Design review: a minibinder against a Pseudonocardia YbaB/EbfC protein

The target is a YbaB/EbfC DNA-binding family protein from Pseudonocardia.

Target sequence: MDGREWLAGYQNRLQEVRSRAARAERELAGVTGTATSRDGAVIVTVDRAGAMQHLELTEHAEVLPRRQLAATVVDTTRRAREEAARQAEAALVPVFGERSAAMEVLRSHLALPER

Starting binder, 94 residues: NLSKKELKKELEKEAKKIEKLTEKGIEKGEDITEELIDIFKKIIKIAEKADKKKAELLKDWFKEFEDAVKDGEISSPAEISETIILAIEVVLIT

The site includes the target's N-terminal helical stretch, where W6, L7, Y10, L14 and V17 lie among the arginines R13 and R18. It extends to target loop residue R48 and a largely hydrophobic helical surface from L92 to H109. The binder meets it with helices 1, 3 and 4.

All structures and binding outcomes here are computed predictions, not measurements. Each variant is made from the baseline, the best design so far, and compared with it.

1. E27->W + L57->Y + S81->I. Binder E27 rests on target L7, binder L57 on target V105 and H109, and binder S81 hydrogen-bonds to target Y10. In predicted binding, this is a large step backward, and the baseline stays. No reliable complex emerges. All three side chains grow and one hydroxyl that bonds to the target is removed, so crowding or the lost bond may be responsible.

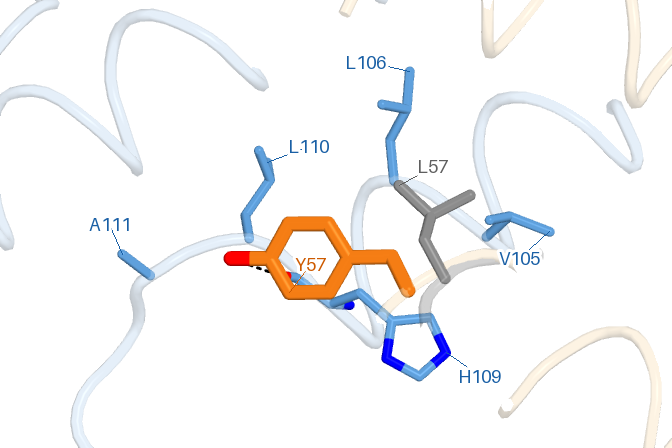
Binder L57->Y near target V105, L106 and H109, with the old side chain gray, the new one orange and target residues blue. In every panel, a dashed line is a polar contact in that particular model; the discussion ignores those that don't recur across predictions.

2. I32->F + E56->K. Binder loop residue I32 has no lasting target contact, and E56 in helix 3 grazes target H109. Per the model, the pair probably leaves recognition intact, and it is not kept. Binder K56 now leans on target H109 while F32 stays off the interface, suggesting that neither position contributes much.

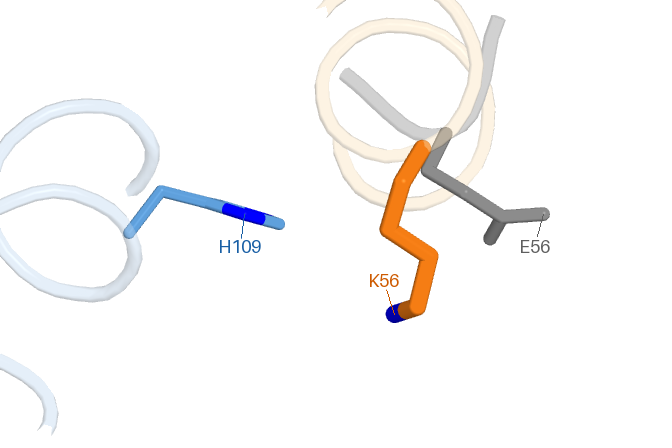
Binder E56->K beside target H109.

3. E19->K + E23->Q. In binder helix 1, E19 touches target L14 and forms a salt bridge with R18, while binder E23 lies against target L7 and Y10 and hydrogen-bonds to Q11. Given these replacements, the binder is expected to bind worse, so they are dropped. The binder shifts, placing K19 on target L7 and Y10, and Q23 on target G3, W6 and L7. Binder K4 gains a salt bridge to target E25, but binder T22, I26 and A78 all leave target Y10. Reversing the charge opposite target R18 plausibly drives the slide.

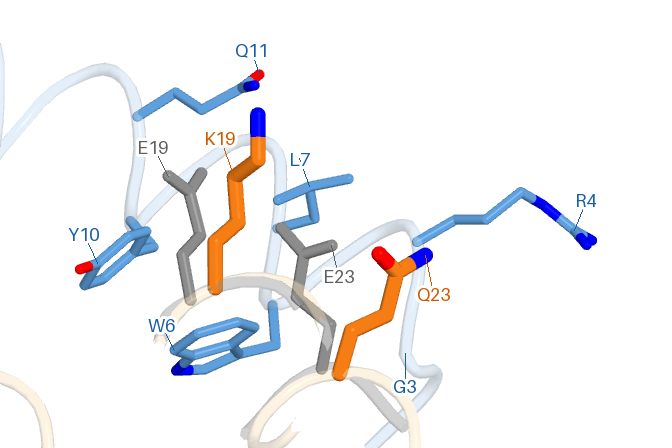
Binder E19->K + E23->Q near target G3, W6, L7, Y10 and Q11, with the old binder overlaid on the new pose.

4. E19->R + E27->R. Binder E19 pairs with target R18, and binder E27 touches target L7. Binding-wise, the variant is predicted to be impaired, and the baseline stands. Binder R19 still reaches target L14 but has no salt bridge, binder R27 loses steady contact, and binder W61 trades target V105 for F96. Added positive charge probably suits this arginine-rich target helix poorly.

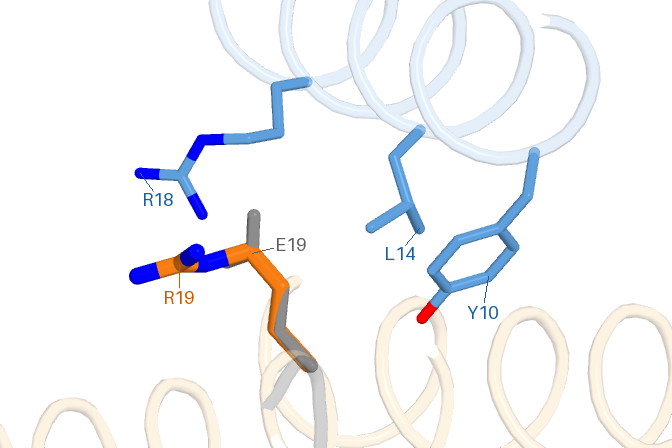
Binder E19->R with target Y10, L14 and R18.

5. E56->H + E82->Q. Binder E56 brushes target H109, while E82 in binder helix 4 lies along target R13 and forms a salt bridge with it. In computed binding, the pair falls far behind the baseline and is discarded. The binder cannot be placed with confidence. Glutamine keeps glutamate's size without its charge, which points to the salt bridge, though the histidine may contribute.

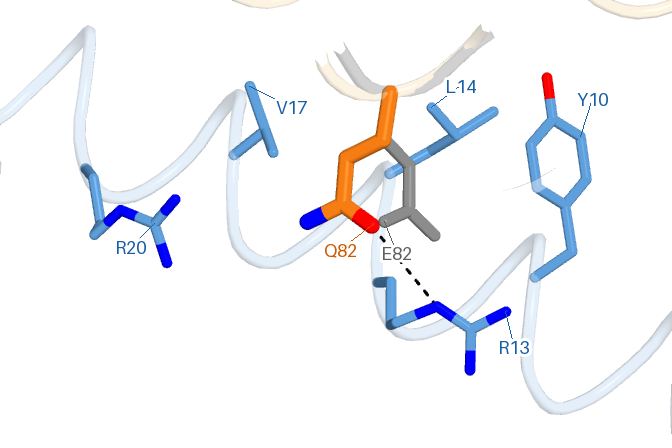
Binder E82->Q among target Y10, R13, L14 and V17.

6. E56->H + E82->D. The same binder positions change, one at the edge of target H109 and one paired with target R13. Per the model, this probably impairs recognition severely, and it is not kept. There is no dependable structure to inspect. Aspartate keeps the charge but may be too short to pair well; the histidine shared with variant 5 is another possible cause.

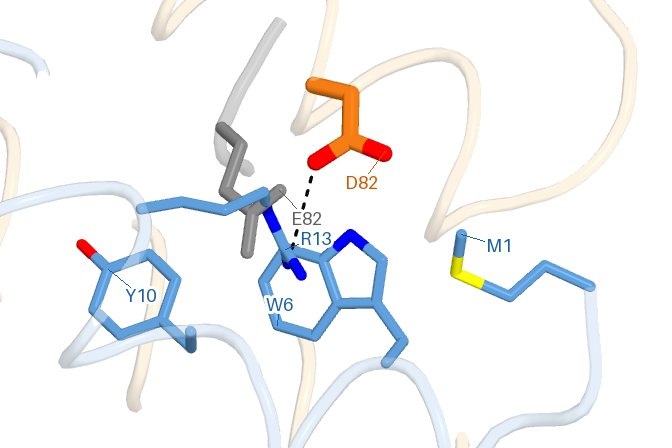
Binder E82->D near target W6, Y10 and R13.

7. E27->K + I37->L + K52->G. Binder E27 touches target L7, whereas I37 in helix 2 and K52 in helix 3 make no steady contact. With these replacements, the binder is predicted to bind worse, and the baseline remains. Binder K27 still touches target L7, binder L57 gains target L106, and binder W61 loses target V105. These contacts do not clearly explain the decline; the charge reversal or a helix-weakening glycine could.

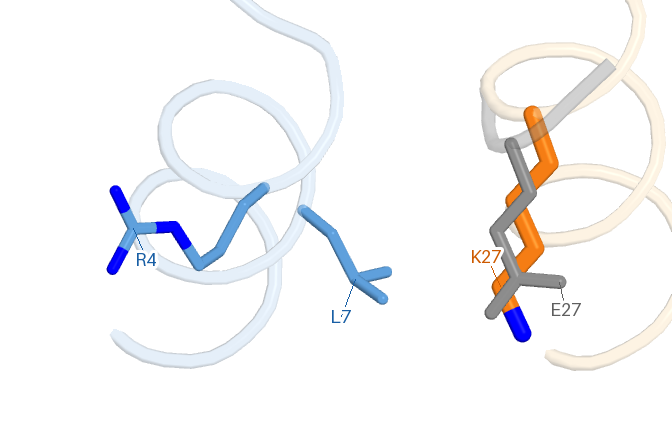
Binder E27->K beside target R4 and L7.

8. E56->K + S81->T + E82->S. Binder E56 skims target H109, and binder S81 and E82 hold target Y10 and R13, respectively. Modelled binding is greatly impaired, and the variant is set aside. No trustworthy arrangement is found. Since binder K56 is tolerated in variant 2, suspicion falls on helix 4, where serine cannot form the salt bridge and threonine's extra methyl may crowd target Y10.

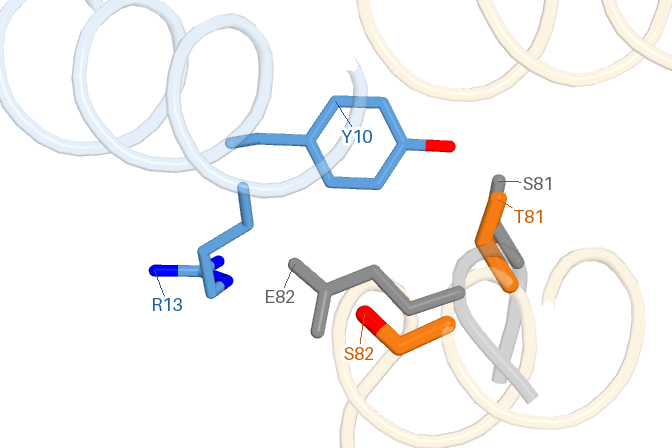
Binder S81->T + E82->S with target Y10 and R13.

9. K53->N + E82->W. Binder K53 in helix 3 only grazes target H109 and L112, while binder E82 pairs with target R13. In predicted binding, this is a step backward, and the baseline holds. Binder N53 still grazes target H109, and binder W82 lies against target Y10 and R13. The broad ring may partly offset the missing salt bridge, which would explain a milder loss than in variants 5, 6 and 8.

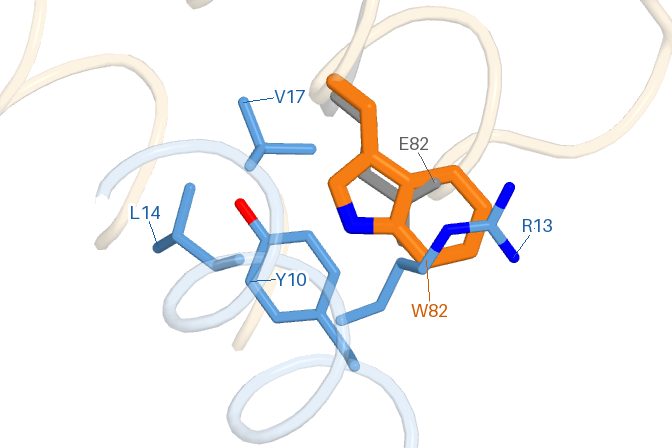
Binder E82->W among target Y10, R13, L14 and V17.

10. L86->Y + T94->D. Binder L86 in helix 4 sits against target V17 and F96, and the binder's terminal T94 has a backbone hydrogen bond with target R48. Per the model, recognition probably suffers badly, so neither is kept. The binder's placement is uncertain. Tyrosine may be too bulky for its space, and aspartate may suit the nearby hydrophobic surface poorly despite target R48.

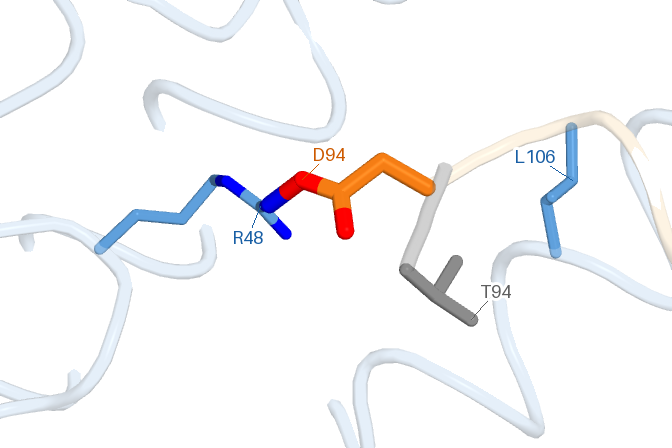
Binder T94->D near target R48 and L106.

11. L57->V + E82->K. Binder L57 in helix 3 contacts target V105 and H109, and binder E82 bridges to target R13. Given this pair, the binder is expected to bind far worse, and the baseline is retained. No convincing complex forms. Lysine likely repels target R13, and the shorter valine may also weaken packing.

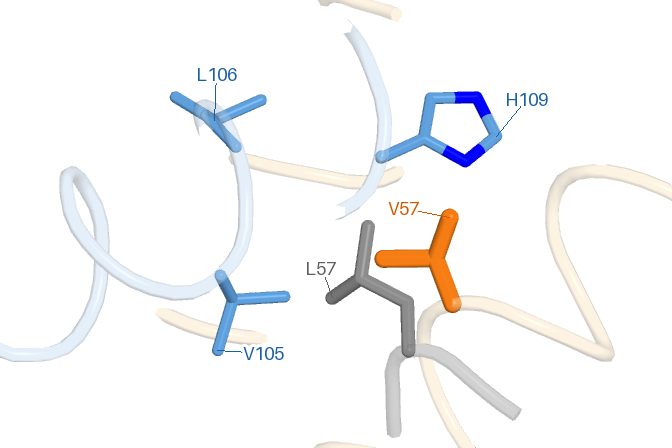
Binder L57->V facing target V105, L106 and H109.

12. I80->Q + T94->V. Binder I80 in helix 4 has no steady target contact, and binder T94 makes the backbone hydrogen bond with target R48. Binding-wise, the variant is predicted to be improved, and it becomes the baseline. Binder V94 exchanges that bond for packing against target L92, while Q80 stays off the interface. Binder L57 gains target L106, which binder V90 loses, and binder W61 gains target F96 and a hydrogen bond to the target A102 backbone. A nonpolar terminus probably fits this surface better, although the two replacements are not tested separately.

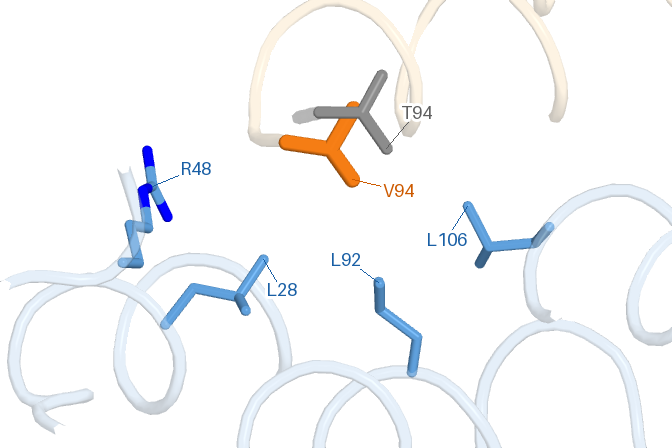
Binder T94->V among target L28, R48, L92 and L106.

13. I18->A + L57->Y + E89->D. Binder I18 in helix 1 brushes target Y10, binder L57 rests on target L106 and H109, and binder E89 in helix 4 pairs with target R18 and touches A21. In computed binding, this is a large step back, and it is dropped. No reliable contacts can be read. Tyrosine at binder position 57 also appears in variant 1, making crowding there a reasonable but unproven explanation.

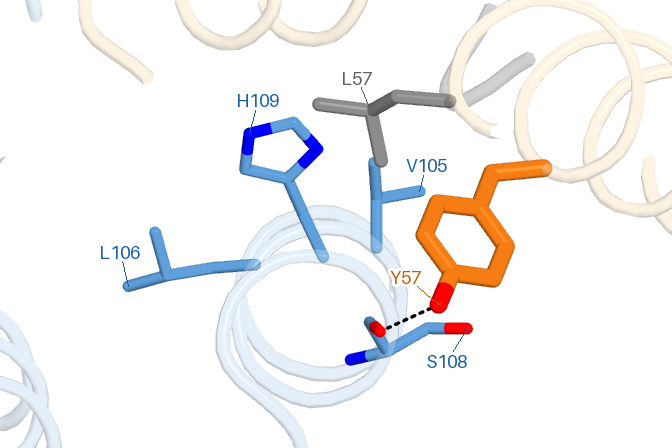
Binder L57->Y with target V105, L106, S108 and H109.

14. E56->A + E79->Q + L86->A. Binder E56 grazes target H109, E79 in binder helix 4 has no lasting contact, and binder L86 touches target V17, V95 and F96. Per the model, the set probably enhances recognition, and all three replacements enter the baseline. Binder A56 and Q79 remain peripheral. Binder A86 touches only target F96, but binder V90 gains target V95 and binder I93 gains target L92. The smaller side chain may let helix 4 settle closer, though removing two negative charges could also matter.

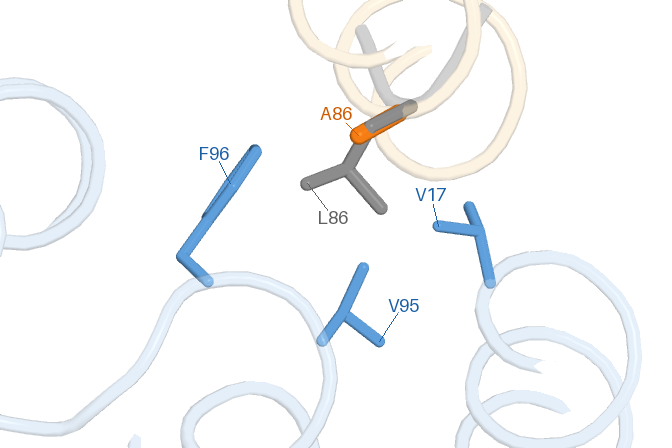
Binder L86->A beside target V17, V95 and F96.

15. E23->M + A56->E + E89->D. Binder E23 contacts target L7, Y10 and Q11, binder A56 skims target H109, and binder E89 engages target R18 and A21. So changed, the binder is expected to bind about as well, and the baseline stays. Binder M23 keeps the packing without the hydrogen bond to target Q11, and binder E56 remains marginal. Binder D89 retains the salt bridge to target R18, while binder E19 loses its own and binder I85 gains contact with that arginine. These gains and losses appear to cancel.

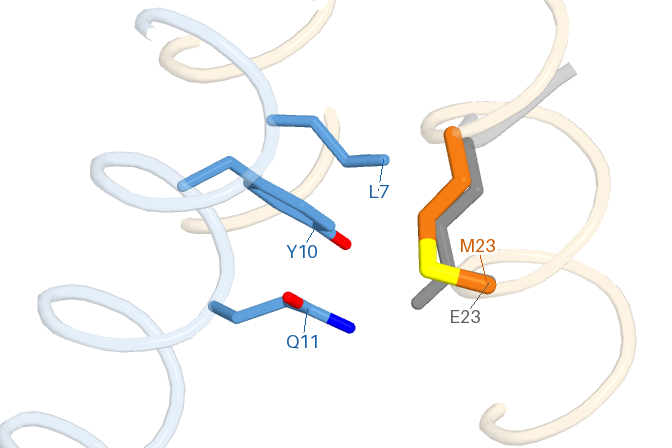
Binder E23->M with target L7, Y10 and Q11.

16. T22->V + W61->V + V90->Y. Binder T22 in helix 1 touches target Y10. Binder W61 in helix 3 spans target F96, A102, V105 and L106, and binder V90 in helix 4 meets target L92, V95 and F96. Predicted binding is heavily impaired, and the variant is not kept. The model finds no convincing placement. Valine can supply neither tryptophan's surface nor its hydrogen bond, and tyrosine may overfill position 90, but the effects cannot be separated.

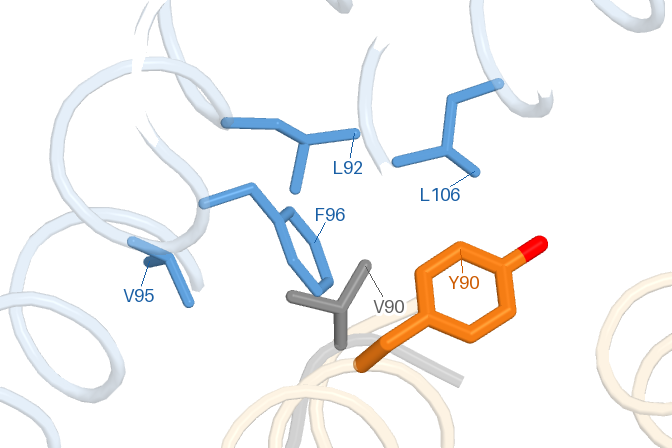
Binder V90->Y among target L92, V95, F96 and L106.

The best design is variant 14, which carries E56->A + E79->Q + I80->Q + L86->A + T94->V and is predicted to bind far better than the start.

Final sequence: NLSKKELKKELEKEAKKIEKLTEKGIEKGEDITEELIDIFKKIIKIAEKADKKKAALLKDWFKEFEDAVKDGEISSPAQQSETIIAAIEVVLIV

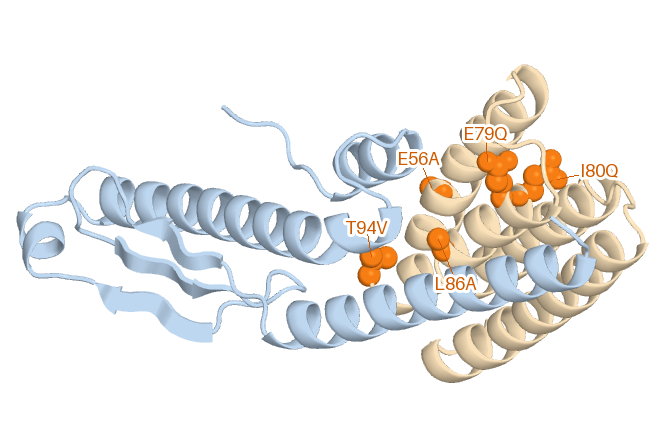
The whole final complex, with the target pale blue, the binder pale orange and side chains that differ from the start as orange spheres.

Along the target's N-terminal helix, the predictions favor acidic binder residues opposite the arginines: E82 against target R13, and E19 and E89 against target R18. Every variant replacing binder E82 does worse, whereas aspartate can be tolerated at 89. Binder T22, I26, A78 and S81 surround target Y10, and binder position 23 appears to accept glutamate or methionine.

On the target's hydrophobic surface, the predictions favor leucine at binder position 57, tryptophan at 61, and compact nonpolar residues at 86, 90 and 94 alongside I93. Binder position 56 tolerates alanine, glutamate or lysine. The predictions disfavor positive charge at binder positions 19, 27 and 82, tyrosine at 57, 86 and 90, and aspartate at 94. Because every variant combines replacements, each of these preferences is an inference.